A nanobody against RsfS, substitution by substitution

The surface this nanobody covers on the bacterial ribosomal silencing factor RsfS is a stretch of beta sheet, bordered by loops and a short helical segment. It mixes aromatic and aliphatic side chains with polar and acidic ones. Every structure and outcome here is computed, and none comes from a measurement.

The target sequence: MNSTDLAHRISDIIFTKKGFNVLAIDLRNLVSFTDYFVICSADSDTQVKAIADQVDKVLSDEGIKCWHKEGLRALSWVLLDYVDVVVHIFKKESRDFYNLEKLWGDAPSEKMKDPLEKTAVKAK

The starting nanobody: QLQLVESGGGLVQAGGSMRLSCAASGTIINYVMGWHRQAPGKQRELVAKILDGDTLYDDSVKGRFTISRDNTKNTVYLQMNSLKVEDTAVYYCAALQYLGIGREYWGQGTQVTVSS

The two are predicted to dock like this:
Amino acid sequence: MNSTDLAHRISDIIFTKKGFNVLAIDLRNLVSFTDYFVICSADSDTQVKAIADQVDKVLSDEGIKCWHKEGLRALSWVLLDYVDVVVHIFKKESRDFYNLEKLWGDAPSEKMKDPLEKTAVKAK
Amino acid sequence: QLQLVESGGGLVQAGGSMRLSCAASGTIINYVMGWHRQAPGKQRELVAKILDGDTLYDDSVKGRFTISRDNTKNTVYLQMNSLKVEDTAVYYCAALQYLGIGREYWGQGTQVTVSS
Repeated sequence: MNSTDLAHRISDIIFTKKGFNVLAIDLRNLVSFTDYFVICSADSDTQVKAIADQVDKVLSDEGIKCWHKEGLRALSWVLLDYVDVVVHIFKKESRDFYNLEKLWGDAPSEKMKDPLEKTAVKAK
Repeated sequence: QLQLVESGGGLVQAGGSMRLSCAASGTIINYVMGWHRQAPGKQRELVAKILDGDTLYDDSVKGRFTISRDNTKNTVYLQMNSLKVEDTAVYYCAALQYLGIGREYWGQGTQVTVSS
């Protein structure tokens, strides 16, 4: 799985736990330590943990190990480093304060969409 | 602004050992720190990186090179053992802050030359 596919896979997993404002930032031309940031928001500490646990579990089951994790105690900003992709899971207030989107505004980015968005419209 | 200065490079015989140092102008605690190298005519490549106690190595150096850090001295080391002619390159220290705000910082590089 290349780094672009991994970033999209992680985004899909985030949506299963109702993470929102999911952004992929392409760092391949700007930094040497990773290819992508995937950034998302959550409403609560509990949701931050649920997203982090789900990303870790699903990727581990697919044979993709997390190299480094941070922020699991305070849960205002959790980082999961998969080498080619670094996942940033923020409580929404913390995301606004640190504003990584502005810091990396010279990088290409993609606002990710929930693959299941259509199901809410179609419900009978 | 974090500044990085590499030292410890030079000429070494194949099979020998060398230790590189990277002194940072400030705390490195919240940074992923790494060593990259660039051989003549090749692209720069990651050799090793460290964040807290977690390390990662390029396959070509596993078992021969060890990255370590001393947070009290704001210094990162690369211990290079069993050196090969293929390890000849300019070695660069790099830093990227993960939990804070900052760009990637680079040192000026130190030449390592392995003679047969």

Residues are numbered sequentially along each chain, without an antibody numbering scheme. Substitutions are always in the binder, and each variant is made from and compared with the incumbent, the best design so far.

1. The first variant changes I to S at position 50 and D to I at position 54, both in CDR2. The isoleucine grazes target W67, while the aspartate rests on W67 and hydrogen-bonds to target H68. Predicted binding is much weaker, and no reliable pose emerges. Losing the hydrogen bond may matter, as may poorer support for the loop.

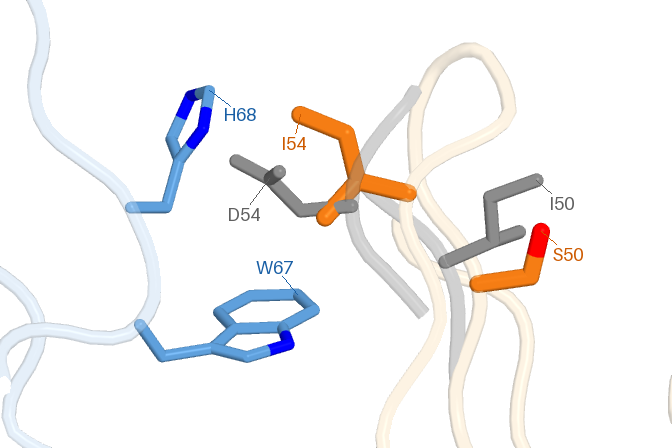
Positions 50 (I to S) and 54 (D to I) beside target W67 and H68, with old side chains in gray, new ones in orange and target residues in blue. Only one of the repeated predictions is pictured each time, with dashes for its possible hydrogen bonds; the text counts only contacts that most of the models share.

2. In CDR3, Y to M at position 98 comes with R to V at position 103. The tyrosine brushes target L79. The arginine lies against target W104, forms a salt bridge with D106 and hydrogen-bonds to the L103 backbone. The predicted effect is strongly negative. The complex cannot be modelled with confidence, plausibly because valine can make neither polar link.

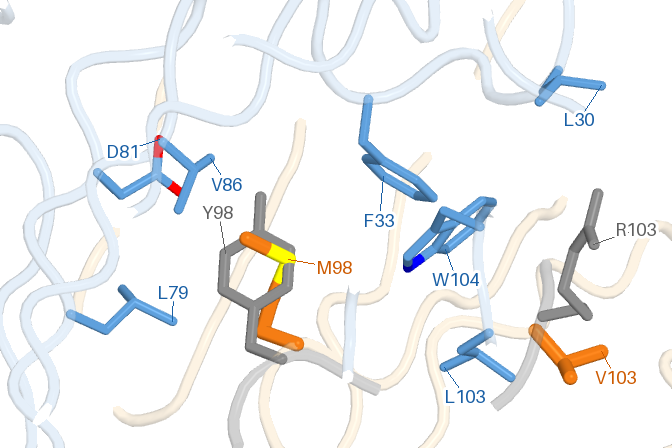
Y to M at position 98 and R to V at position 103, with target residues including L79, L103 and W104.

3. V to W at position 32, in CDR1, joins L to Y at position 99, in CDR3. The old residues touch target F33 and W77, respectively. Predicted binding is about the same, so the starting design stays. The tryptophan adds target W67, V86 and a hydrogen bond to D81, and the tyrosine adds L79. Losses elsewhere, including binder R103's hydrogen bond to the target backbone, may offset these gains.

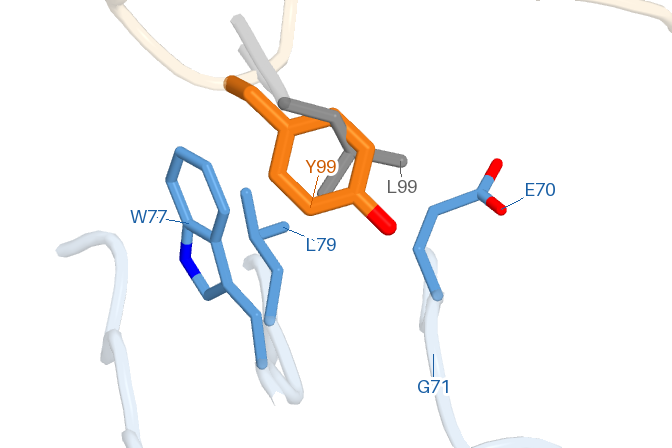
L to Y at position 99, near target E70, W77 and L79.

4. This variant has D to Y at position 54 and A to P at position 95. The aspartate contacts target W67 and H68, and the CDR3 alanine just reaches target F33. The pair is expected to reduce affinity greatly. With no trustworthy pose, a lost hydrogen bond and a proline-strained backbone both remain possible causes.

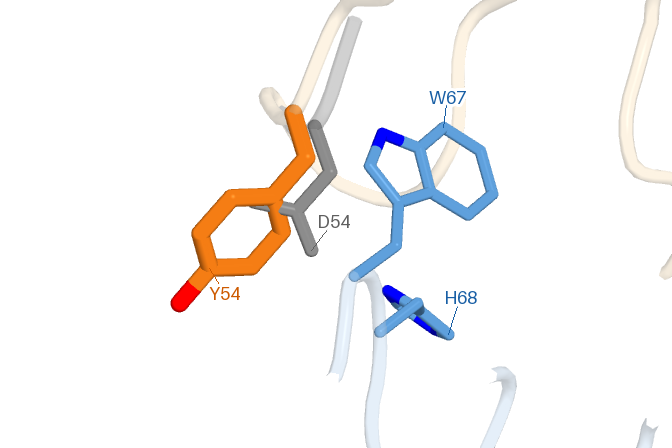
D to Y at position 54, laid onto the earlier design's pose beside target W67 and H68.

5. Q to N at position 97 shortens a CDR3 side chain that has no consistent contact with the target. Predicted binding is stronger, and this variant becomes the incumbent. The asparagine makes no lasting contact either, but binder E104 gains a hydrogen bond to the backbone of target F33. The benefit is probably indirect, through the shape of the loop.

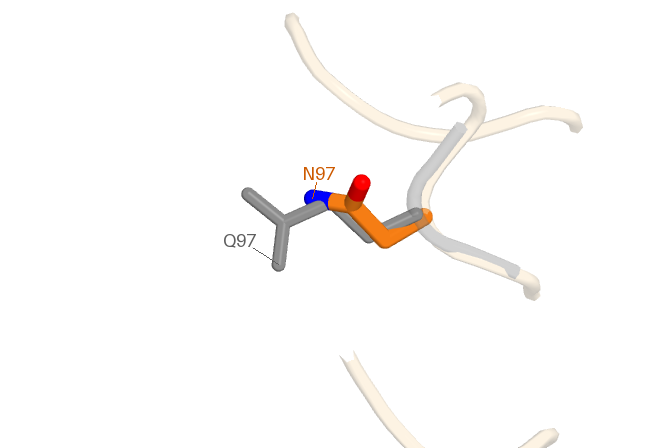
Q to N at position 97, with no target residue close enough to draw.

6. Next come T to D at position 55 and E to W at position 104. The CDR2 threonine has a backbone hydrogen bond with target W67. The CDR3 glutamate lies along target V31, S32 and F33, hydrogen-bonding to the last two. The predicted effect is heavily negative, leaving the pose uncertain. A bulky indole seems ill suited to replacing the glutamate's hydrogen bonds, though either substitution could be responsible.

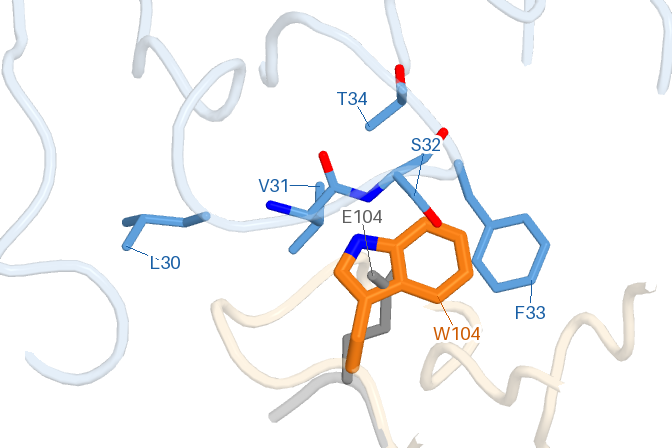
E to W at position 104, laid onto the earlier design's pose by target V31, S32 and F33.

7. D to Q at position 54 alone replaces the aspartate that meets target W67 and H68. Predicted binding is weaker. The glutamine stays on W67 and bonds to its backbone, but the hydrogen bond to H68 disappears, as does binder D52's contact with that histidine. The short carboxylate appears to fit H68 better than a longer amide.

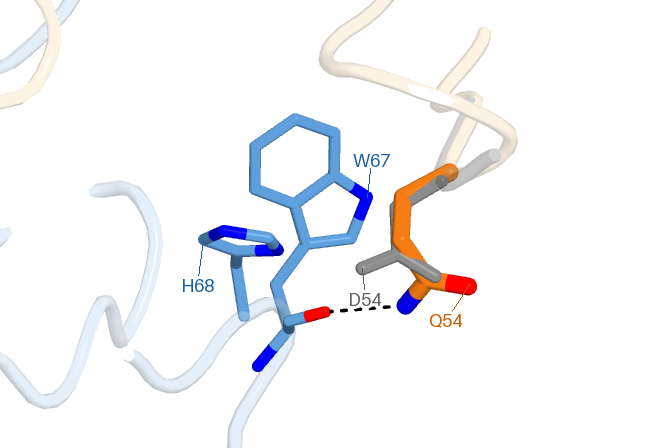
D to Q at position 54, with target W67 and H68.

8. L to P at position 51, in CDR2, is paired with Y to W at position 98. The leucine covers target W67 and H68, and in this incumbent the tyrosine touches target E70. Expected affinity falls sharply, and no dependable pose is found. Proline may distort CDR2, but its effect cannot be separated from the tryptophan's.

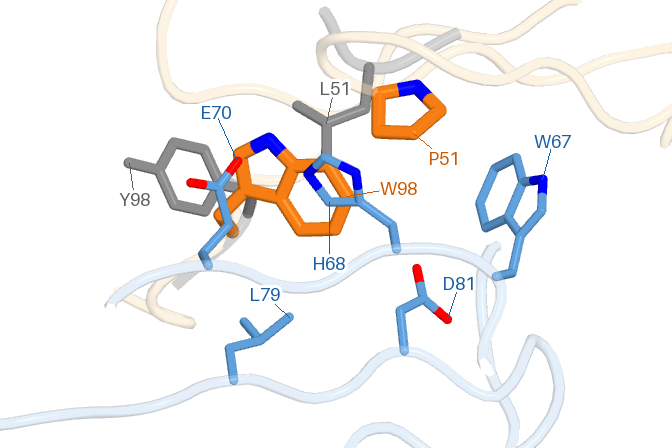
L to P at position 51 and Y to W at position 98, near target W67, H68 and E70.

9. A to L at position 95 accompanies Y to K at position 98, replacing residues that skim target F33 and rest on target E70, respectively. Predicted binding is essentially unchanged, and neither is kept. The leucine still hardly meets F33, while the lysine forms a salt bridge with E70. That charge pair may only make up for the missing ring.

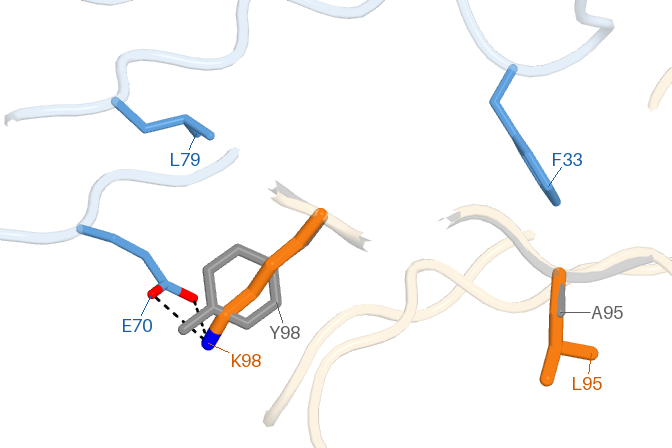
A to L at position 95 and Y to K at position 98, with target F33, E70 and L79.

10. Here the substitutions are Y to H at position 98 and G to T at position 100, both in CDR3. The tyrosine contacts target E70, and the glycine has a backbone hydrogen bond with target W104. Predicted binding is far weaker. The histidine touches target L79 instead, and the threonine keeps the backbone bond. These modest shifts do not explain so large a loss.

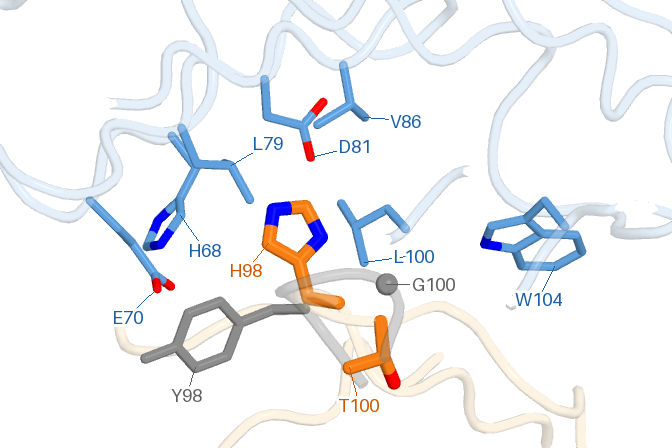
Y to H at position 98 and G to T at position 100, with target residues including E70, L79 and W104.

11. G to M at position 34, in CDR1, comes with L to V at position 99. The glycine lightly touches target F33, and the leucine sits on target W77. Together they are expected to reduce affinity substantially. The methionine presses on F33 and the valine retains W77, but binder V32 loses F33 and binder H36 loses target S32. The methionine may be crowding its neighbours off this target loop.

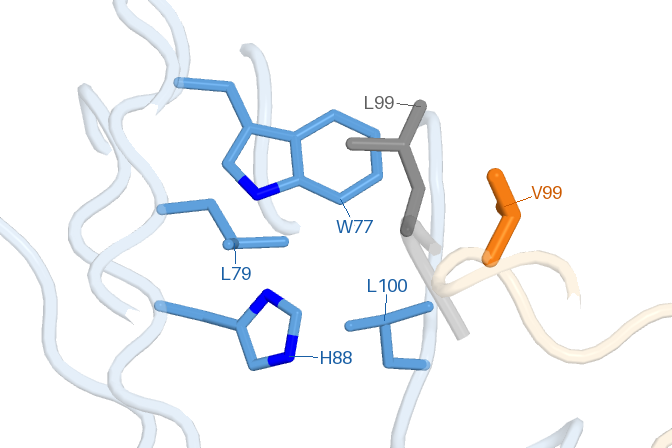
L to V at position 99, near target W77, L79, H88 and L100.

12. G to Q at position 100 puts a long side chain on the residue whose backbone bonds to target W104. The predicted effect is strongly negative. The glutamine reaches target F37, L79 and V86 and hydrogen-bonds to D81, but the W104 bond goes, and binder H36 and E104 each lose a hydrogen bond to target S32. Making room for it probably displaces more useful interactions.

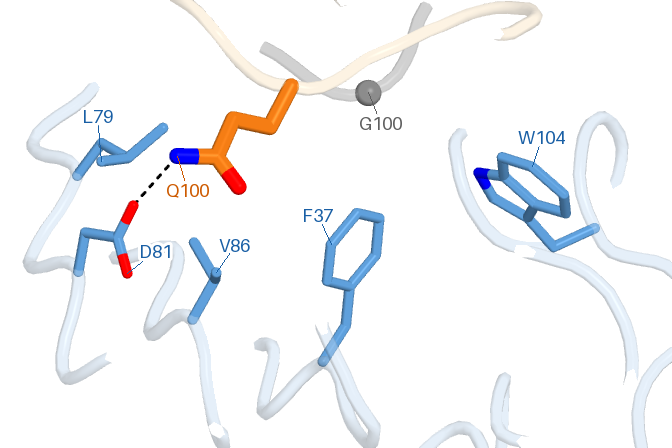
G to Q at position 100, among target F37, L79, D81, V86 and W104.

13. L to G at position 51 changes the residue lying across target W67 and H68. Much weaker binding is predicted. The glycine scarcely reaches either ring, and other contacts rearrange, with binder K49 gaining a salt bridge to target D81 while binder D52 leaves H68. This site seems to need a sizeable nonpolar side chain.

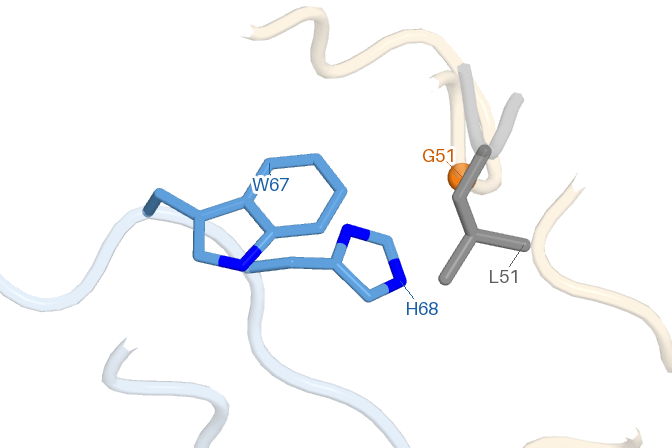
L to G at position 51, beside target W67 and H68.

14. G to F at position 102 alters a CDR3 residue in marginal contact with target W104. This is expected to reduce affinity greatly. The phenylalanine only grazes target L103 and W104, so the contacts offer no explanation. The loop may depend on backbone angles that glycine adopts easily.

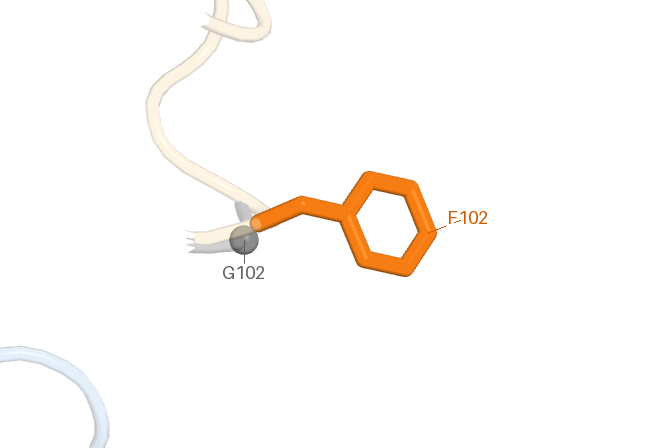
G to F at position 102, with no target residue near enough to be shown.

15. A to I at position 94, at the start of CDR3, is combined with G to D at position 100. The alanine touches target F33, and the glycine bonds to target W104. The predicted effect is negative. The isoleucine keeps F33, but the aspartate loses the W104 bond and only brushes target L103, while binder H36 loses its hydrogen bond to target S32. This fits a preference for glycine, although the isoleucine may contribute.

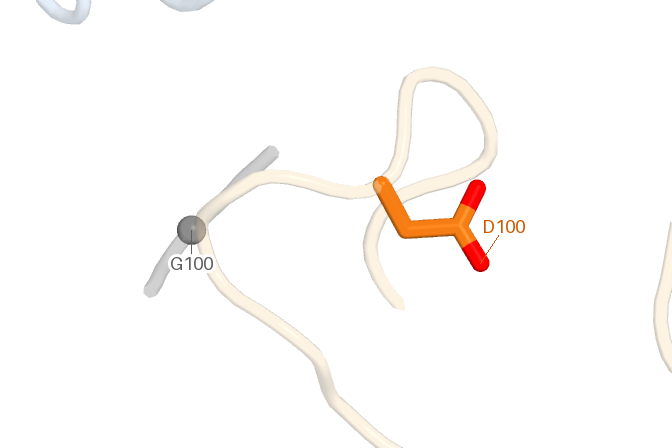
G to D at position 100, with the old binder laid onto the new pose and no target residue close enough to draw.

16. G to S at position 34 goes with K to D at position 49. The glycine skims target F33, while the CDR2 lysine lies against F33 and W67 and hydrogen-bonds to the F33 backbone. Predicted binding is far weaker, with no convincing pose. Aspartate lacks lysine's reach and its hydrogen-bond donor, which could account for much of the loss.

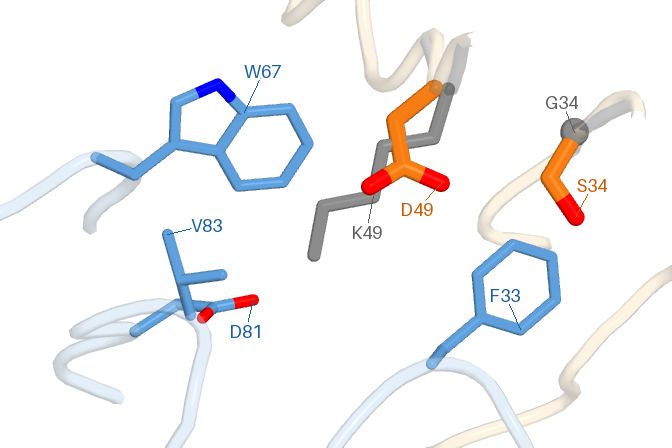
G to S at position 34 and K to D at position 49, laid onto the earlier design's pose near target F33, W67 and D81.

17. V to I at position 32 is paired with L to F at position 51. The valine contacts target F33, and the leucine contacts target W67 and H68. The pair is expected to enhance affinity, and both pass into the new incumbent. The old contacts persist, with the isoleucine adding W67 and the phenylalanine adding target E70. Slightly larger nonpolar groups probably cover this aromatic patch more fully, though neither can be credited alone.

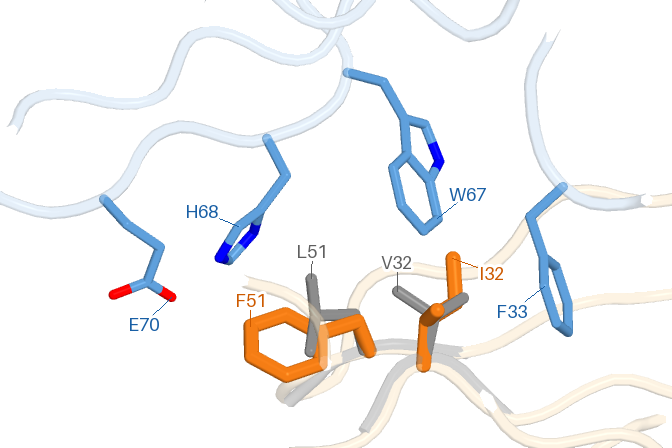
V to I at position 32 and L to F at position 51, with target F33, W67, H68 and E70.

18. M to V at position 33, in CDR1, joins K to F at position 49. The methionine has only a glancing contact with target F33, whereas the lysine bonds to the F33 backbone and touches both F33 and W67. The predicted effect is severely negative, and the binder cannot be placed reliably. Phenylalanine cannot supply that hydrogen bond, and the valine might also disturb the binder's own packing.

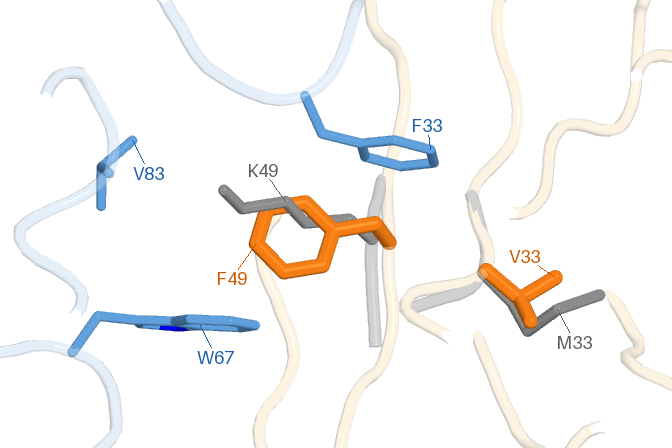
M to V at position 33 and K to F at position 49, laid onto the earlier design's pose near target F33, W67 and V83.

19. Y to R at position 98 comes with E to D at position 104. The tyrosine now touches target H68, E70, L79 and D81, hydrogen-bonding to D81. The glutamate spans target V31 to F33 and hydrogen-bonds to S32. Predicted binding is much weaker. The arginine retains only E70, with a salt bridge, and the aspartate only V31. The shorter acid probably cannot reach S32, and losing the tyrosine's contacts may add to the cost.

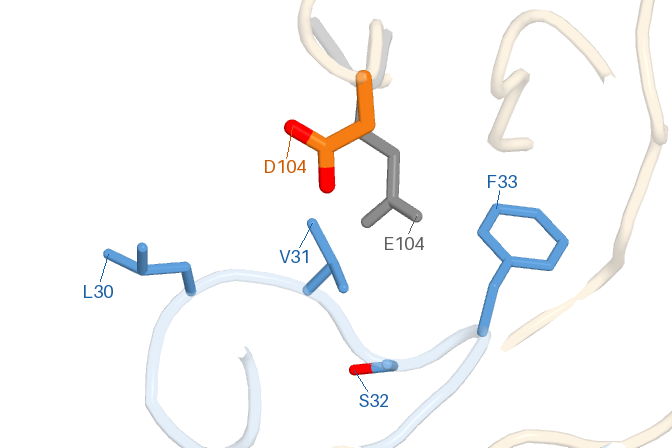
E to D at position 104, beside target L30, V31, S32 and F33.

The best design overall is variant 17, which carries V to I at position 32, L to F at position 51 and Q to N at position 97. Its predicted binding is far stronger than that of the start, and its interface is modelled with confidence.

The final sequence: QLQLVESGGGLVQAGGSMRLSCAASGTIINYIMGWHRQAPGKQRELVAKIFDGDTLYDDSVKGRFTISRDNTKNTVYLQMNSLKVEDTAVYYCAALNYLGIGREYWGQGTQVTVSS

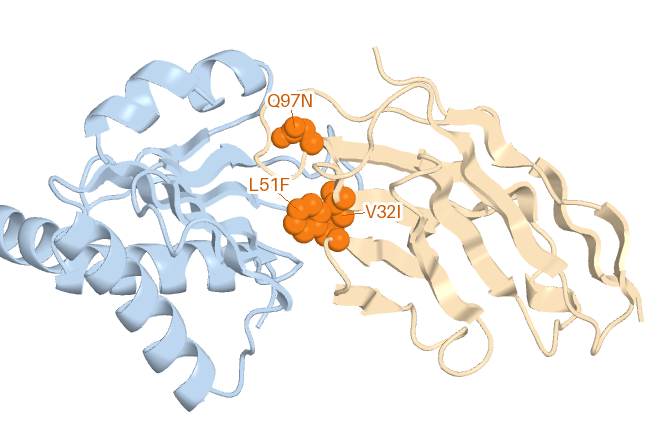
The whole final complex, with the target in pale blue, the binder in pale orange and side chains that differ from the start as orange spheres.

Against this target, the predictions favor nonpolar cover for its aromatic side chains. Binder I32, A94 and L96 meet target F33, binder I32, F51 and L56 meet target W67, and binder L99 meets target W77. Modest growth at positions 32 and 51 together is favored, whereas aromatic rings at 32 and 99 together bring no net gain.

Around that packing, the predictions favor polar groups of suitable length: binder H36 and E104 at target S32, binder K49 at the target F33 backbone, binder D54 at target H68, and binder R103 at target D106. Of these, only position 54 is tested alone. In CDR3, asparagine is preferred to glutamine at 97, and no variant replacing the tyrosine at 98 comes out ahead.

The changes to avoid are adding side chains to the binder's glycines at 100 and 102, stripping the side chain from 51, and, less certainly, replacing the glycine at 34 or putting proline at 51 or 95. New contacts tend not to improve predicted binding when they come at the expense of the hydrogen bonds to target S32.